How does a nanobody grip a surface that mixes acidic helices, a few basic and greasy side chains, and a glycine-rich loop? Polar groups there give up water on binding and need new partners in return. The target is a ribonuclease inhibitor from Sphingobacteriaceae, possibly one domain of it. Structures and effects on binding all come from computation, not experiment.

Target: MNTNNNKTILTIYLDGSTITSIPSFYKQINEQLMQEEDWQLGESLDALDDVLYGGYGKWKNYDLLEIVWKDIAVSERALGIEATKAYYEAKPGAGSAYNQDFVKEKLKQLEEGTGQTYFEMVMEIIESHRDRVSLTKKS

Starting nanobody: EVQLVESGGGLVQTGDSLRLSCAASGSVSNFFIMAWFRQAPGKQRELVARVSITGSEQYADFAKVRFTISRDTAKQTVYLQMSSLRPEDTAVYYCAVTGRQEVYWGQGTQVTVSS

Predicted complex (target, then binder):
């Protein structure tokens, strides 16, 4: 028996045509989810994971979050292989052999086709919250 | 632990079609990328096609017109439909799947295309 038939839903909209970079993606996340907070998320996958957990931000008072991602193919291209290479190449790893080896391995996987793009890493995080967060894709 | 079982290979003639499949089993987890690679004798392993969990597909140039990748997420299975096969498509075809931390590879299935 389903005991939770009247769940509240927050629907947010991402305009994929204007997500042209990692910063512009987090700008929209902050605009949609963090307007009621006096701070903003950093531009990191960990920050995305945290906000989708639902302990703060606009959707904390809702049961479910629906993300409608318009023109998602444009975002996928913008957060694709080139953006992901730049992301890894920009990481500060100069002090640690582990960090340098990790970045090299990720770049190798990306070039081989077995690695994830930044877009795919975002999708992985959204999928990991599928119990309470849904994604509607529009192209 | 993840196990991959490829099937569908064999000996065919030029112009024939084959459908390869690769079923992933083991740990209960979504695979974020499922892909087919191939390796012909004396050559390096090369990407044929990949499909992400979002359904986004990428093809090598030689495969764009003649091959189609698809996945069935419920069965954790990836397929490669190959059409208009040519002798240069002769290779061992490998399934690869990407989980959270690792890339897993299948044992390979032989495809041989006779002239």
């Amino acid at each position: 028996m389903n005991t939770n038939n009247n769940k509240t839903i927050l629907t947010i909209y991402l305009d994929g045509s204007t997500i042209t970079s990692i910063p512009s993606f987090y700008k929209q996340i902050n605009e949609q989810l963090m307007q009621e907070e006096d701070w903003q998320l950093g531009e990191s996958l960990d920050a995305l994971d945290d906000v989708l957990y639902g302990g703060y931000g606009k959707w904390k008072n809702y049961d479910l979050l629906e993300i409608v991602w318009k023109d998602i193919a444009v975002s996928e291209r913008a957060l694709g292989i080139e953006a992901t290479k730049a992301y890894y190449e920009a990481k500060p790893g100069a002090g640690s052999a582990y960090n340098q080896d990790f970045v090299k391995e990720k770049l190798k996987q990306l070039e081989e086709g077995t690695g994830q793009t930044y877009f795919e890493m975002v999708m992985e995080i959204i999928e990991s919250h599928r119990d309470r967060v849904s994604l509607t894709k529009k192209s | 632990e993840v196990q991959l079982v490829e099937s569908g290979g064999g000996l065919v003639q030029t112009g024939d079609s084959l459908r390869l499949s690769c079923a992933a089993s083991g740990s209960v987890s979504n695979f974020f990328i499922m892909a087919w690679f191939r390796q012909a004798p004396g050559k390096q392993r090369e990407l044929v096609a990949r499909v992400s969990i979002t359904g986004s597909e990428q093809y090598a140039d030689f495969a764009k017109v003649r091959f189609t990748i698809s996945r069935d997420t419920a069965k954790q299975t990836v397929y490669l439909q190959m059409s208009s096969l040519r002798p240069e498509d002769t290779a061992v075809y490998y399934c690869a799947v990407t989980g959270r931390q690792e890339v897993y590879w299948g044992q390979g299935t032989q495809v041989t295309v006779s002239s």

Numbering runs sequentially along each chain, not by an antibody scheme. Each round makes swaps in the baseline, the best binder so far.

What does Phe32Gly do in CDR1?

Result: The modelled interaction gets much stronger, and Gly32 enters the baseline. The phenylalanine rests against target Glu124, whereas glycine hydrogen-bonds to it through the backbone, and binder Arg100 gains contact with target Ile125. Removing the ring probably lets the loop approach the helix.

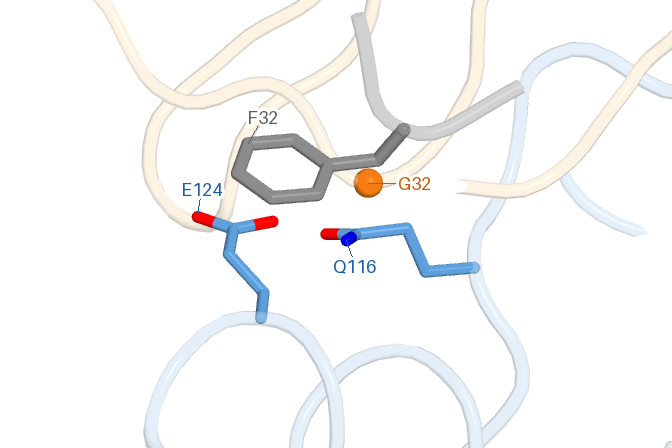
Phe32Gly near target Gln116 and Glu124, with the old side chain gray, the new one orange and target residues blue. Only one of the repeated predictions is pictured each time, with dashes for its possible hydrogen bonds; the text counts only contacts that most of the models share.

How does Gly32Arg fare at the same position?

Result: It is far inferior by the score. Glycine's backbone bond to target Glu124 gives way to a complex that cannot be placed reliably. Arginine complements the acid in charge, but may not fit.

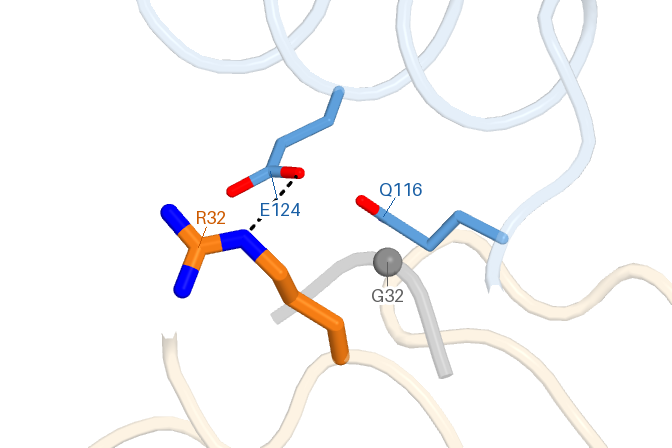
Gly32Arg beside target Gln116 and Glu124.

What about Asn30Leu + Arg100Ser, in CDR1 and CDR3?

Result: The pair is predicted to be strongly deleterious. Asn30 hydrogen-bonds to the backbone of target Glu124, while leucine finds no lasting partner. Serine only grazes the target, giving up Arg100's salt bridge to Asp46, backbone bond to Glu124 and contact with Ile125. Either loss could matter.

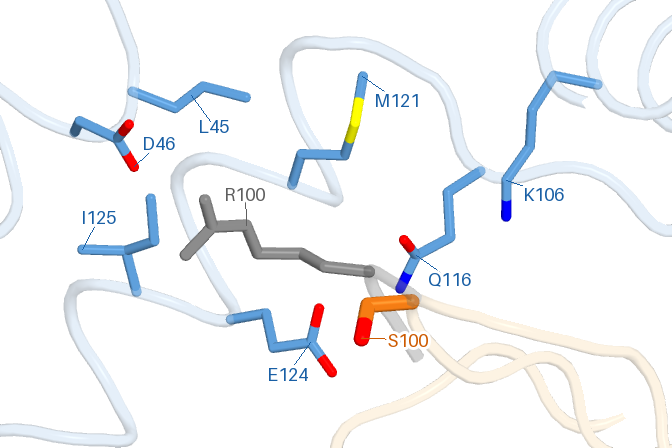
Arg100Ser amid target residues including Asp46, Glu124 and Ile125.

What follows from Ala96Leu + Thr98Tyr in CDR3?

Result: The modelled interaction weakens sharply. In the baseline, Ala96 brushes target Thr114, while Thr98 bonds to that residue's backbone and touches Gln116. The variant has no dependable pose. Crowding is plausible, but neither swap can be singled out.

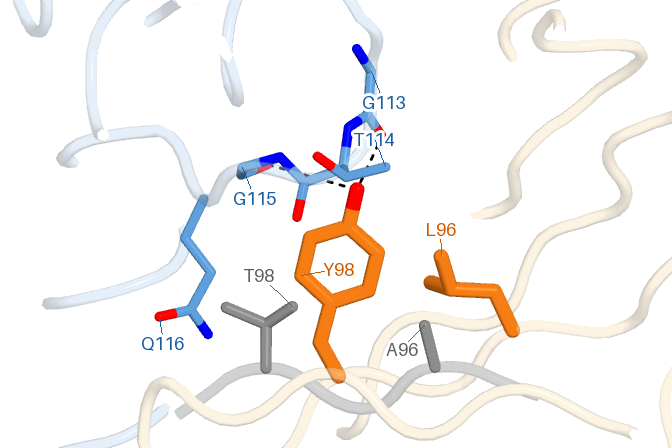
Ala96Leu + Thr98Tyr at the target loop from Gly113 to Gln116.

How does Phe31Ile affect CDR1?

Result: This swap is inferior by the score. Both side chains merely skim target Glu124, though binder Arg100 loses contact with target Ile125. The ring may support the binder's own loop shape.

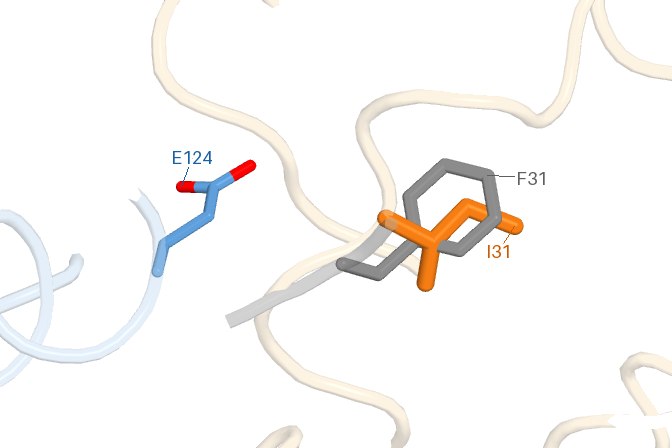
Phe31Ile near target Glu124.

What happens with Arg50Asn in CDR2?

Result: A large loss of binding is predicted. Arg50 forms a salt bridge with target Glu120 and hydrogen-bonds to the backbones of Gly113 and Gly115. With asparagine, the pose becomes uncertain. A short, neutral side chain presumably cannot link helix and loop this way.

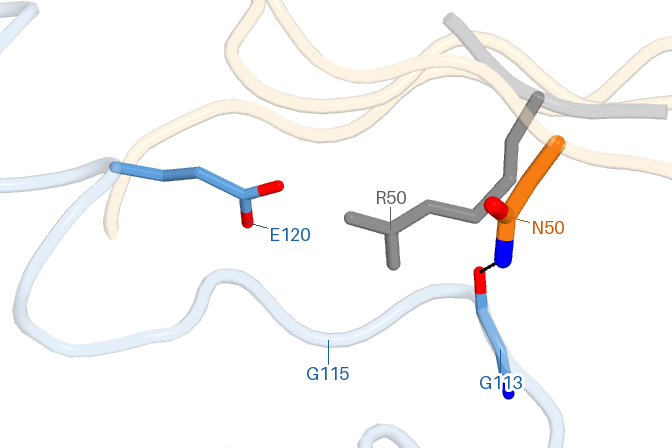
Arg50Asn with target Gly113, Gly115 and Glu120.

And Phe31Leu, back in CDR1?

Result: The modelled interaction gets much weaker. Even the faint touch on target Glu124 fades, and binder Val103 leaves target Gln109, although small contacts appear elsewhere. These shifts hardly explain the size of the drop, but neither aliphatic replacement matches phenylalanine.

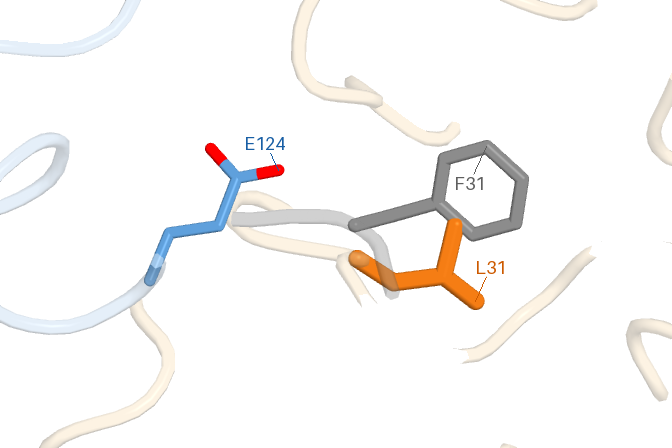
Phe31Leu near target Glu124.

What does Ala96Val do in CDR3?

Result: It is predicted to be beneficial, and Val96 joins the baseline. Where alanine scarcely reaches target Thr114, valine sits against it, probably filling spare room. Binder Asn30, Phe37 and Thr98 also gain contacts with target Glu127, Gly113 and Gln116, respectively.

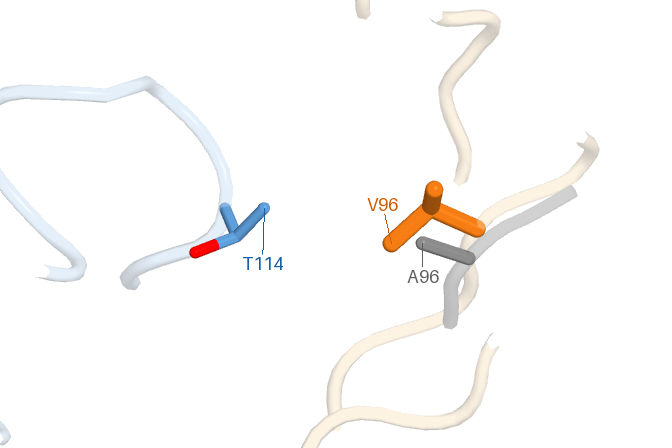
Ala96Val beside target Thr114.

How does the neighboring swap Thr98Ile compare?

Result: It is predicted to be neutral, so Thr98 stays. Isoleucine loses the hydrogen bond to target Thr114's backbone but lies against Thr114 and Gly115 and keeps its own backbone bond to Gln116. Gains and losses elsewhere seem to balance, suggesting the hydroxyl is dispensable.

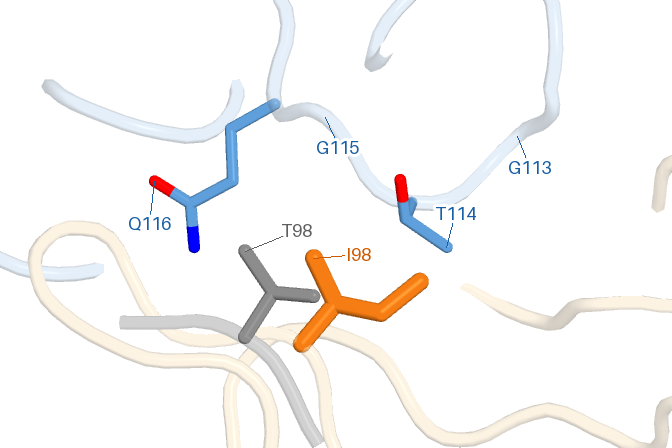
Thr98Ile along target Gly113, Thr114, Gly115 and Gln116.

What comes of Gly32Met in CDR1?

Result: The variant scores as far inferior. Methionine only brushes target Glu124, without glycine's backbone bond, and binder Asn30 and Ile53 both lose target Glu127. Even a flexible side chain appears to displace the loop.

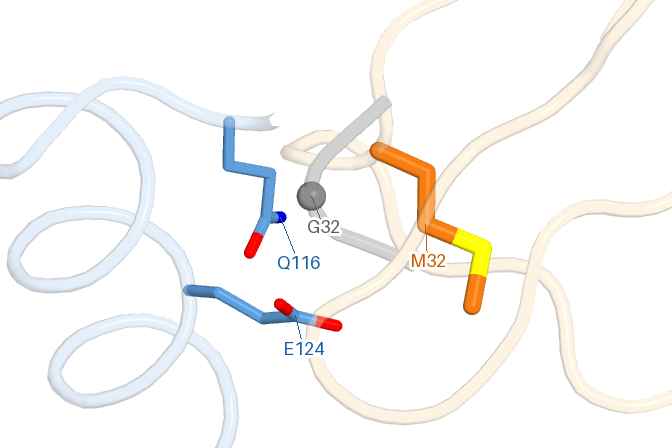
Gly32Met near target Gln116 and Glu124.

What is the effect of Ser52Lys in CDR2?

Result: The prediction is strongly deleterious. Serine nestles against target Glu120, but lysine leaves no trustworthy binding arrangement. Despite the nearby acids, it may be too long, or may compete with binder Arg50.

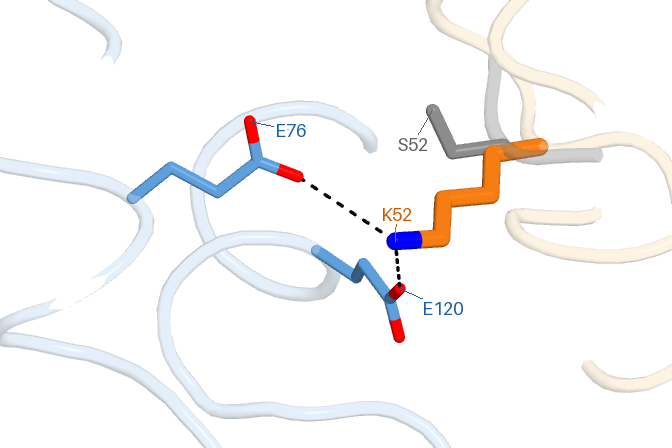
Ser52Lys with target Glu76 and Glu120.

How about Ile53Tyr, one position along?

Result: The modelled interaction is greatly weakened. Isoleucine touches target Met123 and Glu127, whereas tyrosine hydrogen-bonds to Glu127 but leaves Met123. Binder Asn30, Gly32 and Arg100 each lose a polar contact, so the new bond seems to cost more than it returns.

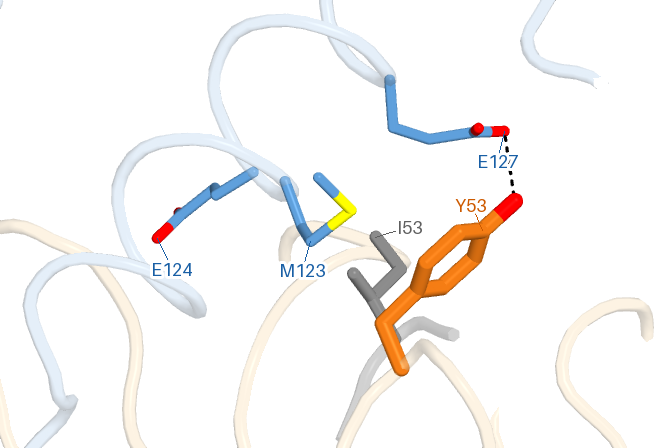
Ile53Tyr by target Met123, Glu124 and Glu127.

What does Thr54Ser change in CDR2?

Result: The score is about level, and Thr54 is retained. Both residues touch target Met123 and bond through their backbone to Lys137, so threonine's extra methyl apparently adds little.

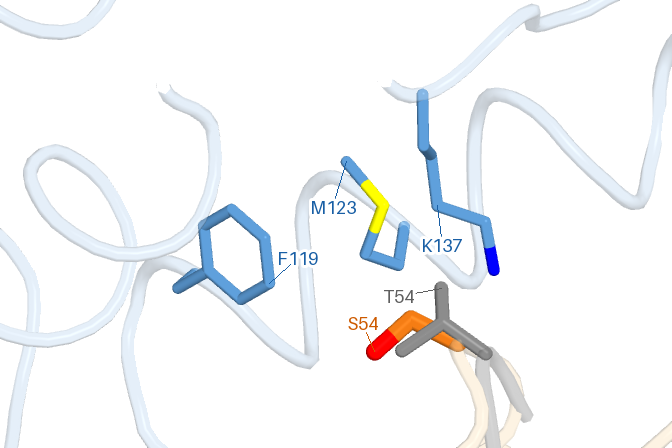
Thr54Ser with target Phe119, Met123 and Lys137.

How do Ile53Val + Gly99Arg fare, in CDR2 and CDR3?

Result: Together they are superior by the score, and both enter the baseline. Valine keeps isoleucine's contacts with target Met123 and Glu127, and arginine, like glycine, only skims Gln116 and Glu124. Binder Ser29 gains a backbone bond to target Arg130 and Asn30 settles against Ser128, while Gly32's bond to Glu124 is among those lost. CDR1 may be reseating, but neither swap can take the credit alone.

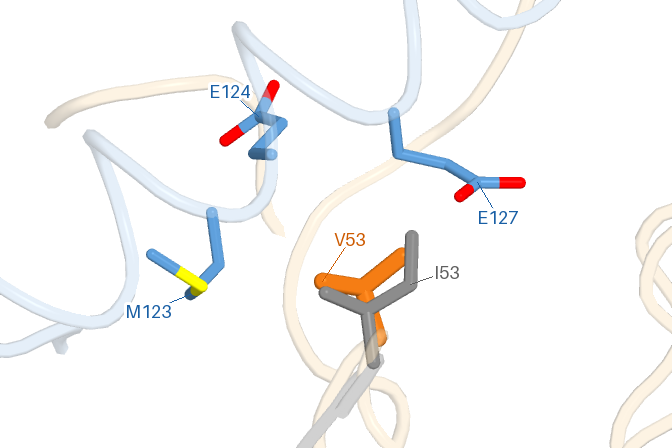
Ile53Val by target Met123, Glu124 and Glu127.

What about Gly32Met + Arg100Ser, in CDR1 and CDR3?

Result: The combination is predicted to be deleterious. Methionine presses on target Gln116 and Glu124, which glycine now only grazes. Serine keeps the backbone bonds to both and adds a hydrogen bond to Glu124, but forfeits arginine's salt bridges to Asp46 and Asp49. Binder Ser29 and Asn30 also lose their recent gains.

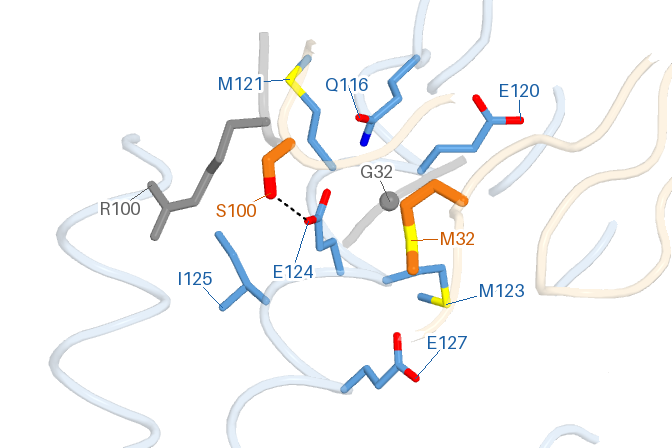
Gly32Met + Arg100Ser among target residues including Gln116, Glu124 and Ile125.

What does Gly32Met do alone on this baseline?

Result: The modelled interaction gets far weaker. Glycine's light touch on target Gln116 and Glu124 gives way to no stable contact, and binder Ser29 and Asn30 again lose their hold. The milder penalty alongside Ser100 suggests that shortening that side chain partly accommodates methionine.

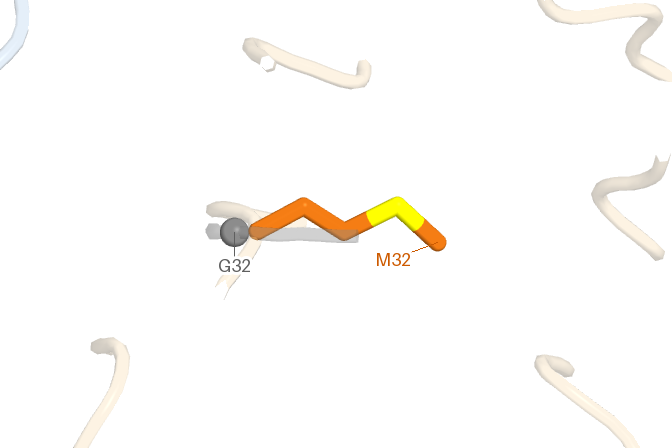
Gly32Met with the old binder laid onto the new pose, where no target residue is close enough to be drawn.

The best design overall carries Phe32Gly + Ile53Val + Ala96Val + Gly99Arg. It is far superior to the start by the score, with a confidently predicted interface.

Final nanobody: EVQLVESGGGLVQTGDSLRLSCAASGSVSNFGIMAWFRQAPGKQRELVARVSVTGSEQYADFAKVRFTISRDTAKQTVYLQMSSLRPEDTAVYYCVVTRRQEVYWGQGTQVTVSS

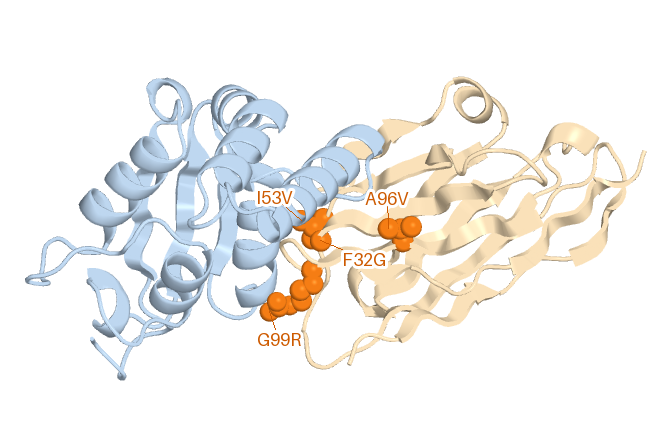
The final complex, with the target pale blue, the binder pale orange and changed side chains as orange spheres.

What does this target want from a binder? The predictions favor arginine at binder position 50, linking target Glu120 to the backbone of the glycine-rich loop. Arg100 pairs with target Asp46 and Asp49, though its value appears to depend on its neighbors. Binder Val96, Phe37, Val103 and Trp105 surround target Thr114, while compact Val53 and Thr54 meet Met123. In CDR1, the models prefer glycine at 32 and phenylalanine at 31, with Asn30 bonding to the target's helix backbone. Isoleucine at 98 and serine at 54 are tolerated without gain.

The predictions disfavor bulk at binder position 32, lysine at 52, tyrosine at 53, and leucine at 96 combined with tyrosine at 98. On this acidic surface, positive charge seems useful only where there is room for it.